Q: Which surface of the target, an AlpA family phage regulatory protein from Duganella, does this 93-residue minibinder cover?

Target sequence: MTTRPLTTKELLTPGRVLILRPQLLQKVPLSVRTIHDMEKRGEFPKHFTISPTKVAWDLAEVDAWIAERKASSGQARRPGHKKASS

Starting binder: SEAELEARIAELVESEEFVNRLFDQTYYIIMDKVYEKYGDKAIDKVSDGELYNLIRQYFRENLHQFVRAFLLDAREERRERRAAKKKKKKKNQ

The predicted pose of the binder on its target:
Amino acid sequence: MTTRPLTTKELLTPGRVLILRPQLLQKVPLSVRTIHDMEKRGEFPKHFTISPTKVAWDLAEVDAWIAERKASSGQARRPGHKKASS
Amino acid sequence: SEAELEARIAELVESEEFVNRLFDQTYYIIMDKVYEKYGDKAIDKVSDGELYNLIRQYFRENLHQFVRAFLLDAREERRERRAAKKKKKKKNQ
Repeated sequence: MTTRPLTTKELLTPGRVLILRPQLLQKVPLSVRTIHDMEKRGEFPKHFTISPTKVAWDLAEVDAWIAERKASSGQARRPGHKKASS
Repeated sequence: SEAELEARIAELVESEEFVNRLFDQTYYIIMDKVYEKYGDKAIDKVSDGELYNLIRQYFRENLHQFVRAFLLDAREERRERRAAKKKKKKKNQ
């Protein structure tokens, strides 16, 4: 462990906000299995176990992931662009 | 006490509303445990329905433990809130 555990107050401070599963689903409407598989491949922000019964994601990381996906999707969907090269 | 904790667990496991909420809350934790138990390759081959059933089975087999963890987490959070109030009061003197 390279960092100390964050307190509940620190987790709720502006600049580090955690979201739970319902908030994640509203922002990223993918199945829980798809999200889990993407985490395992390093393609989605990893969840944190914040208690023995709760998991959470870093909101800033999720928003960054959304922004990256929007940029990539727009580029890949341009008319005349060859997608078969991948 | 342990006896009071066990009585509260017994009460909560009979509450369908609570159990359903706890299952939803613990779903990702259980998914991690299912992957750890069977391995990524095996789980990658099962259907979404079969994975859901494995997760449900794990939850039901460990329901008492999940309810216990929930109650202990809530108790620890209460102690931290009380400690923070004492620190704030001492700082204000």

A: Mainly a target helix bearing Val32, Arg33, His36 and Asp37, and a neighbouring strand-and-loop region from His47 to Trp57. All structures and outcomes here come from computation, not from experiment. Each mutant carries edits to the binder and is compared with the reference, the best design so far.

Q: What does Y28V do? Tyr28, in binder helix 2, packs against target Val32, Ile35, His36, Val55 and Trp57.

A: Computed binding goes up, and this mutant becomes the reference. Valine rests on target His47 and Val55. It touches less, so perhaps a compact side chain simply fits here more comfortably than a bulky ring.

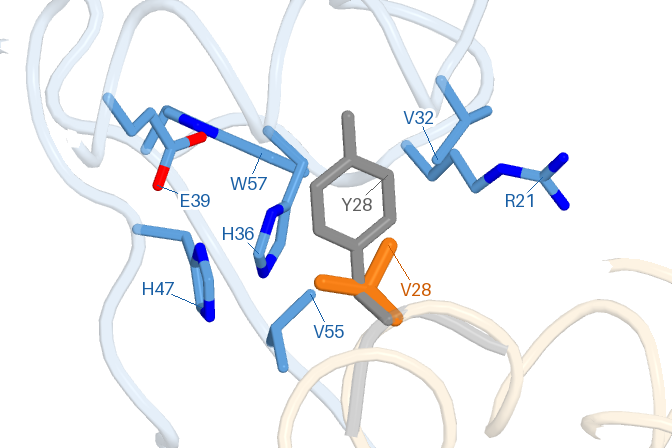
Y28V near target Val32, His36, His47 and Val55, with the old side chain gray, the new one orange and target residues blue. Here and below, any dashes link polar atoms that lie close in one sampled model; the text follows the consensus of the predictions, so the two can differ.

Q: And I9V+T26V+F70Y? Ile9 has no steady contact, Thr26 lies against target Thr53, and Phe70 grazes it.

A: The trio is predicted to boost binding and is carried forward. Val26 stays on Thr53, Tyr70 brushes target Met1, Thr2 and Thr53, and Val9 remains uninvolved. Valine may suit the methyl group of Thr53, but no edit can be credited individually.

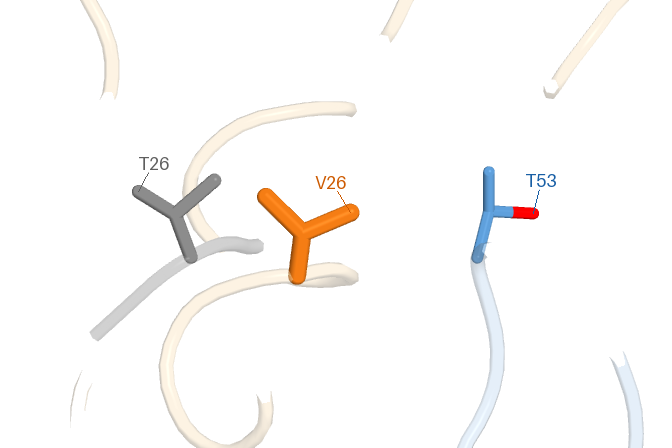
T26V beside target Thr53.

Q: How about Y35N+L51Q? Tyr35 packs against target His36 and Lys40 and hydrogen-bonds to Asp37; Leu51 leans on target Arg33.

A: Computed binding goes down sharply. Neither new residue holds a contact, and the binder shifts, trading some interactions elsewhere. The polar amides probably cannot replace the lost packing surfaces.

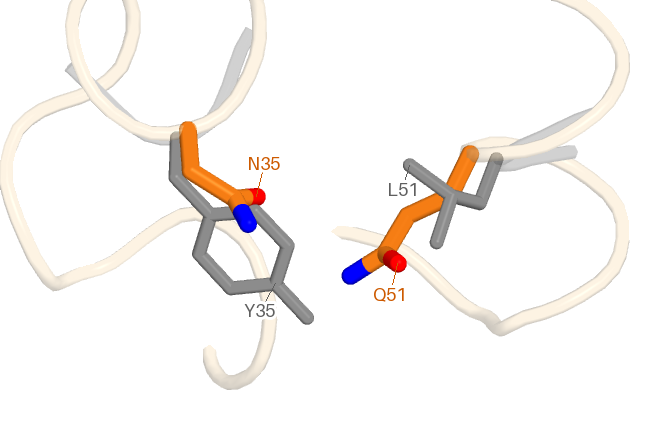
Y35N+L51Q, with the old binder laid onto the new pose and no target residue close enough to draw.

Q: What of E17R+V46L+L51F? Glu17 has no steady contact, the backbone of loop residue Val46 hydrogen-bonds to target Arg33, and Leu51 packs against that arginine.

A: Predicted binding is about the same, so the reference stands. Leu46 keeps the bond, which needs no particular side chain, and Phe51 takes over the packing. Arg17 stays clear of the target, while binder Gln25 stops packing on target Thr53.

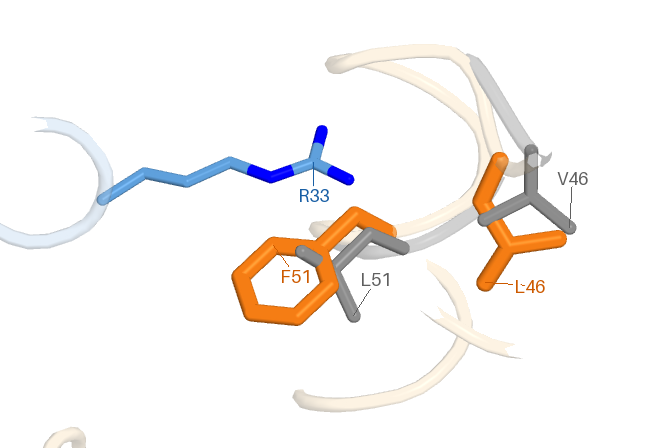
V46L+L51F around target Arg33, with the old binder laid onto the new pose.

Q: And R21A+A69G? The binder's Arg21 rests on target Met1, and Ala69, in helix 4, skims target Pro52 and Thr53.

A: The pair is predicted to diminish binding greatly. No reliable bound arrangement emerges. Glycine may loosen the helix, though the lost arginine contact could also matter.

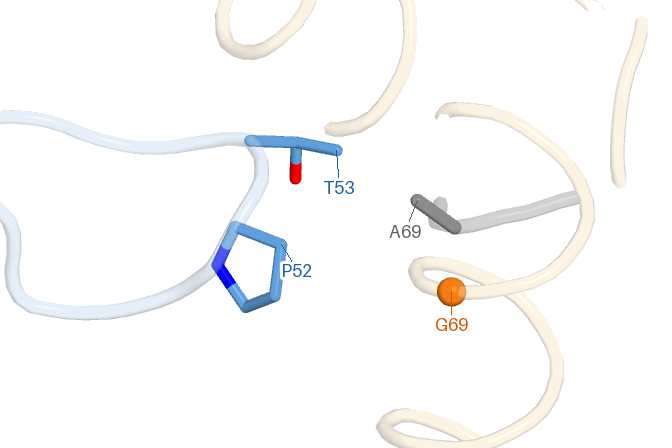
A69G near target Pro52 and Thr53, with the mutant laid onto the earlier pose.

Q: What about L22W? Leu22, in helix 2, packs against target Met1.

A: Computed binding goes down steeply. Tryptophan lands on target Thr53, binder Gln25 loses both hydrogen bonds to that threonine, and binder Asp24 loses its backbone bond to target Arg21. The large ring seems to crowd out polar contacts.

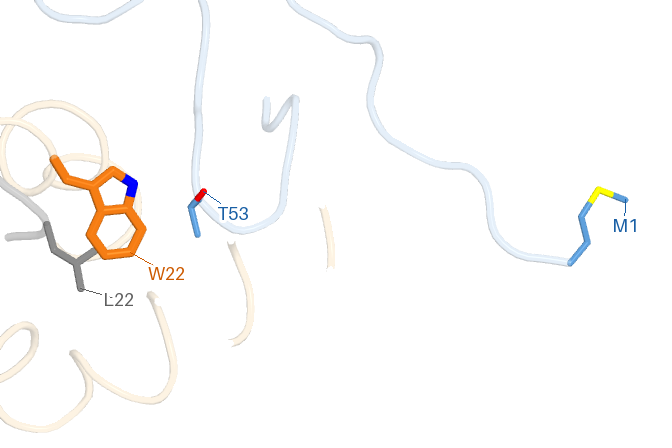
L22W with target Met1 and Thr53.

Q: And E14Q? Glu14, in helix 1, has no lasting target contact.

A: Predicted binding hardly changes. Glutamine makes no contact either, so this charge appears dispensable.

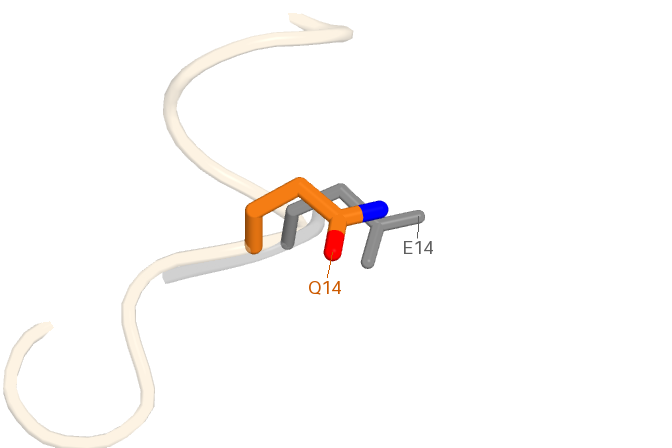
E14Q, with no target residue near enough to draw.

Q: How does E17R+L51F+K90A fare? Of the old residues, only Leu51 touches the target, at Arg33.

A: Computed binding goes down. Phe51 still packs there, and the other two make no steady contact. E17R and L51F appeared in a neutral mutant with V46L, so adding K90A or omitting V46L may matter, but the contacts offer no explanation.

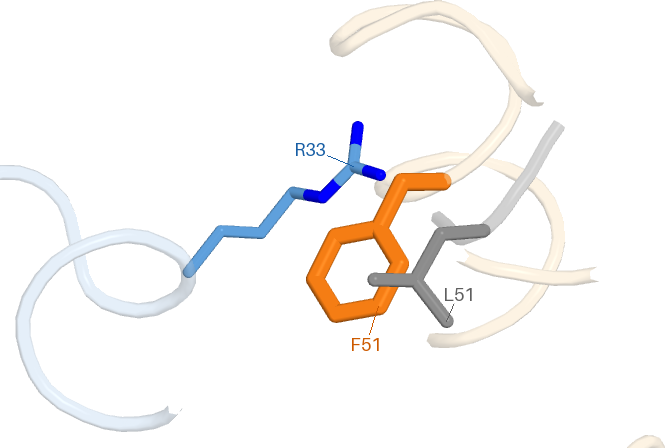
L51F against target Arg33.

Q: What about D32N+Y70R? Asp32 hydrogen-bonds to target His36 and His47; Tyr70 brushes target Met1, Thr2 and Thr53.

A: This is predicted to diminish binding severely. Asn32 only grazes the histidines, and Arg70 packs on Thr53 with its positive charge near target Lys54. Both the lost hydrogen bonds and charge repulsion plausibly contribute.

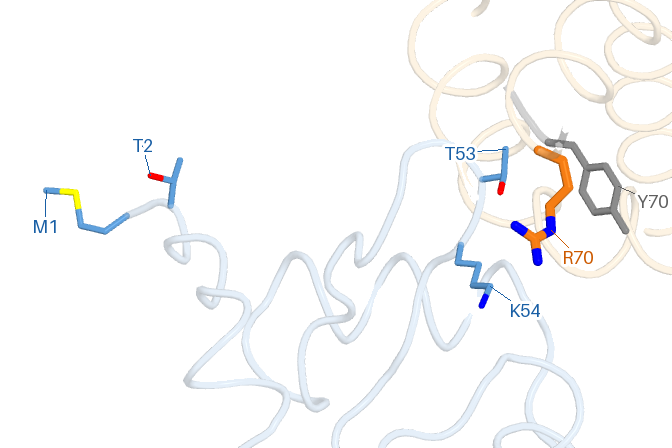
Y70R near target Met1, Thr2, Thr53 and Lys54.

Q: And Y35M+Y70I+D73N? Tyr35 contacts target His36, Asp37 and Lys40, Tyr70 lightly touches Thr53 and the target's N-terminus, and Asp73 hydrogen-bonds to target Ser51 and Thr53.

A: Down goes computed binding, by a wide margin. Met35 keeps only His36, Ile70 packs on Thr53, and Asn73 merely grazes Ser51. Binder Glu77 also loses its salt bridge to target Lys54. Losing polar anchors at two separate patches is the likely cost.

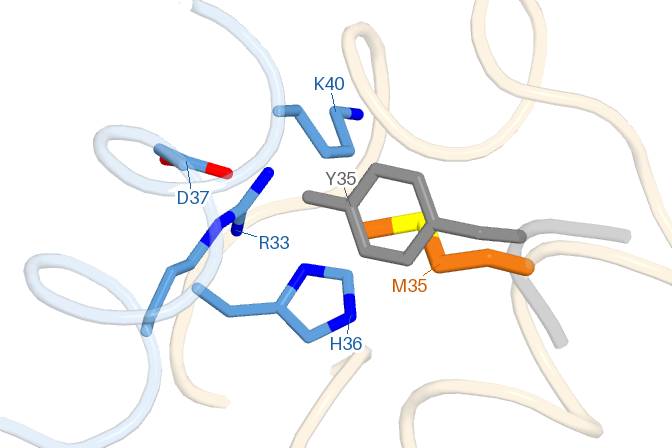
Y35M with target Arg33, His36, Asp37 and Lys40.

Q: What does D32P+A69I do? Asp32 bonds to target His36 and His47, and Ala69 skims target Pro52 and Thr53.

A: Computed binding goes down drastically, with no dependable placement for the binder. Proline removes the carboxylate and probably distorts helix 2, while isoleucine may be too large for its spot.

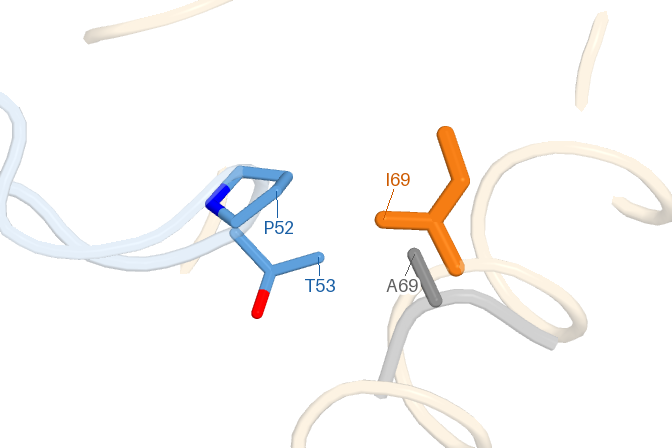
A69I beside target Pro52 and Thr53.

Q: And D24I+Y35Q? Asp24 has a backbone hydrogen bond with target Arg21; Tyr35 contacts target His36, Asp37 and Lys40.

A: These edits are predicted to diminish binding. Ile24 loses contact and Gln35 retains only His36. At target Arg33, binder Met31 gains packing but binder Ser47 loses a backbone bond. Glutamine, like asparagine and methionine, apparently cannot match tyrosine's reach, though each comes with other edits.

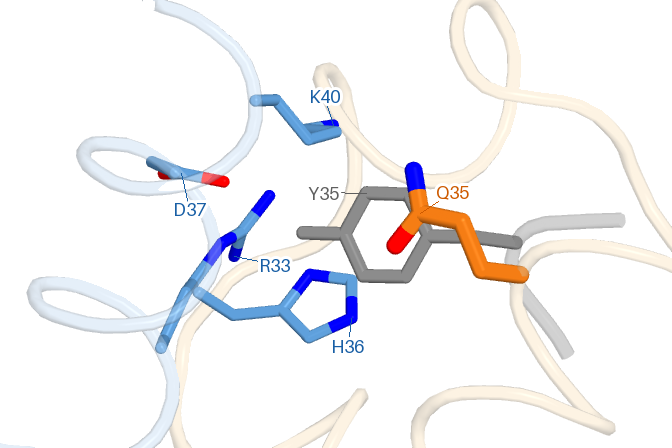
Y35Q with target Arg33, His36, Asp37 and Lys40.

Q: How about Y27I+L51F? Tyr27 rests on target Val32, and Leu51 on target Arg33.

A: Computed binding goes up, making this the new reference. Ile27 packs against both Val32 and target Arg21, and Phe51 stays on Arg33. Binder Tyr52 now reaches Val32, though binder Gln25 stops packing on target Thr53. Since L51F brings no gain in earlier combinations, better packing around Ile27 is a plausible, unproven cause.

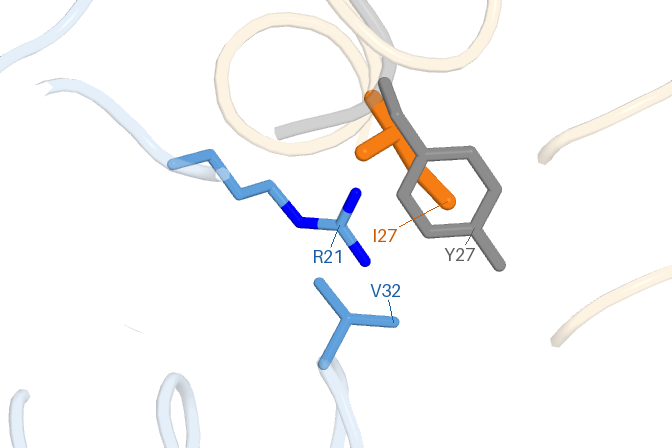
Y27I with target Arg21 and Val32.

Q: And I43E+D73H? The backbone of Ile43, in helix 3, bonds to target Arg33; Asp73 hydrogen-bonds to target Ser51 and Thr53 and packs against Pro52 and Thr53.

A: The mutant is predicted to diminish binding heavily. No trustworthy complex results. Histidine probably cannot reproduce the carboxylate's bonds, and glutamate may unsettle helix 3.

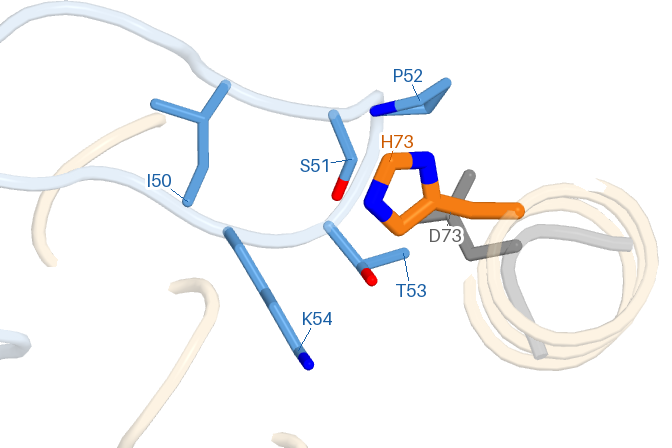
D73H near target Ser51, Pro52, Thr53 and Lys54, with the mutant laid onto the earlier pose.

Q: What of D40E+I43L? Asp40 just grazes target Lys40, and Ile43 bonds to target Arg33 through its backbone.

A: Computed binding holds roughly level, so neither edit is kept. The longer Glu40 packs against Lys40 and forms a salt bridge, and Leu43 preserves the backbone bond. The bridge may be too exposed to water to add much.

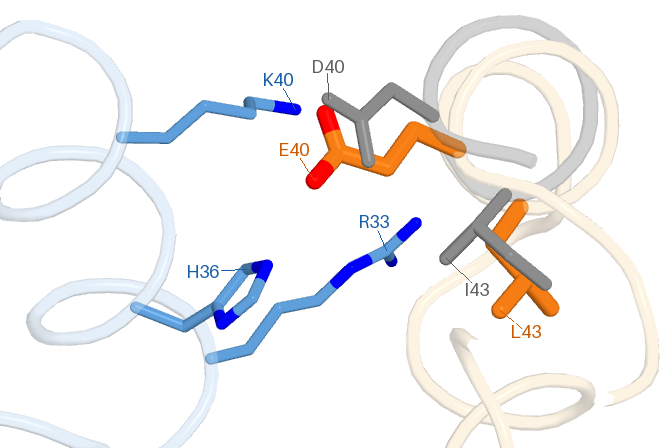
D40E+I43L with target Arg33, His36 and Lys40.

Q: And E6Q+R21A+Q57R? In this reference, none of those binder residues steadily touches the target.

A: There is no real change in predicted binding. The replacements make no steady contact either. Tolerance of R21A hints that A69G drove the earlier loss, although binder Arg21 did touch the target in that reference.

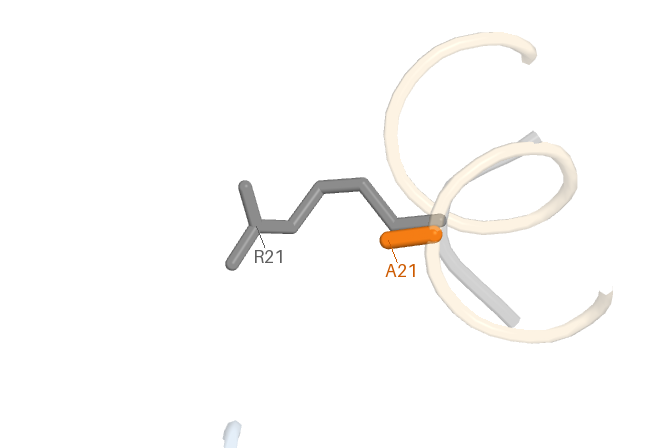
R21A, with the old binder laid onto the new pose and no target residue close enough to draw.

Q: What about D40Y+D48L+F51W? Asp40 grazes target Lys40, Asp48 forms a salt bridge with target Arg33, and Phe51 packs against that arginine.

A: Computed binding goes down a long way, and the binder finds no convincing position. Depriving Arg33 of its counter-charge is a likely cause, but either added ring could also interfere.

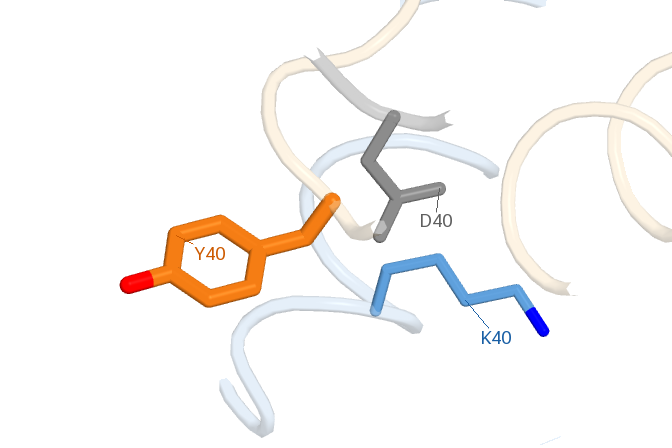
D40Y beside target Lys40.

Q: And Y52F+D73E+E77D? Tyr52 packs on target Val32, Asp73 bonds to target Ser51 and Thr53, and Glu77 pairs with target Lys54.

A: Predicted binding is essentially unchanged, and the reference stays. Phe52 keeps the packing, Glu73 the hydrogen bonds and Asp77 the salt bridge, although packing on target Pro52 lapses. Retaining the ring and both charges seems sufficient.

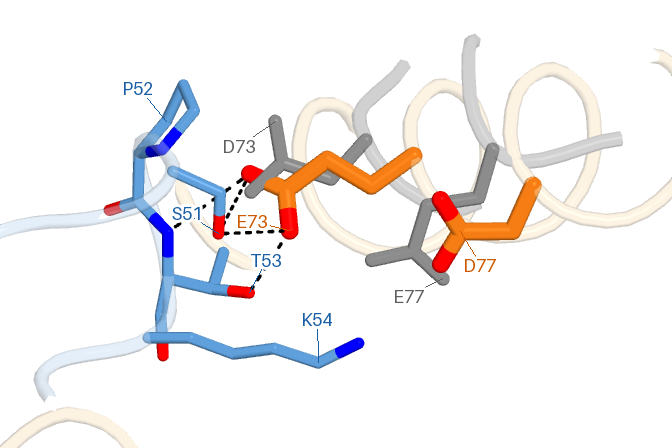
D73E+E77D with target Ser51, Pro52, Thr53 and Lys54.

Q: What does D73L do? Asp73 packs against target Pro52 and Thr53 and hydrogen-bonds to Ser51 and to both the side chain and backbone of Thr53.

A: It is predicted to diminish binding markedly. Leucine only brushes Ser51 and Thr53, and its side chain cannot hydrogen-bond. Together with the asparagine, histidine and glutamate mutants, this single edit suggests that the loop wants a carboxylate.

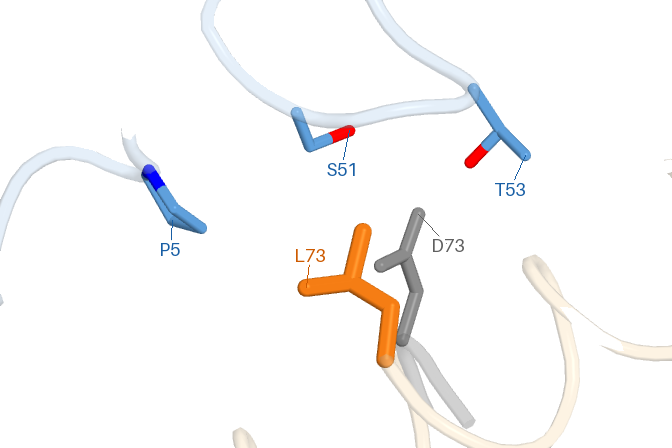
D73L near target Pro5, Ser51 and Thr53, with the old binder laid onto the new pose.

Q: Which design is best overall?

A: The one carrying I9V+T26V+Y27I+Y28V+L51F+F70Y. Its computed binding is far above the starting design's, and its interface is predicted with confidence.

Final binder: SEAELEARVAELVESEEFVNRLFDQVIVIIMDKVYEKYGDKAIDKVSDGEFYNLIRQYFRENLHQFVRAYLLDAREERRERRAAKKKKKKKNQ

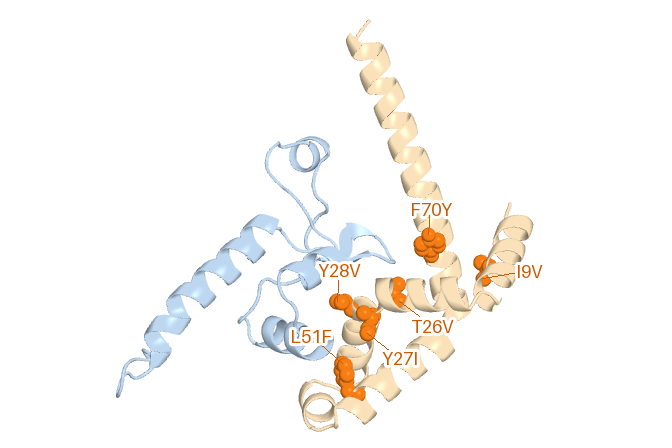
The whole final complex, with the target pale blue, the binder pale orange and side chains that differ from the start as orange spheres.

Q: So what does this target want from a binder?

A: The predictions favor compact hydrophobic side chains along binder helix 2: Val26 on target Thr53, Ile27 on target Arg21 and Val32, and Val28 on target His47 and Val55. Binder Ile29 and Met31, never edited, complete that face.

They also favor polar anchors, most clearly a carboxylate at binder position 73 for target Ser51 and Thr53, which binder Gln25 also engages. Combined edits support keeping binder Asp32 for target His36 and His47, and binder Tyr35 for target His36, Asp37 and Lys40. Target Arg33 is well served by binder Asp48, leucine or phenylalanine at 51, and the backbone at 43 and 46. An acid at binder position 77 pairs with target Lys54.

The predictions argue against tryptophan at binder position 22 and against stripping those anchors. More tentatively, avoid proline or glycine in the contacting helices and positive charge near target Lys54.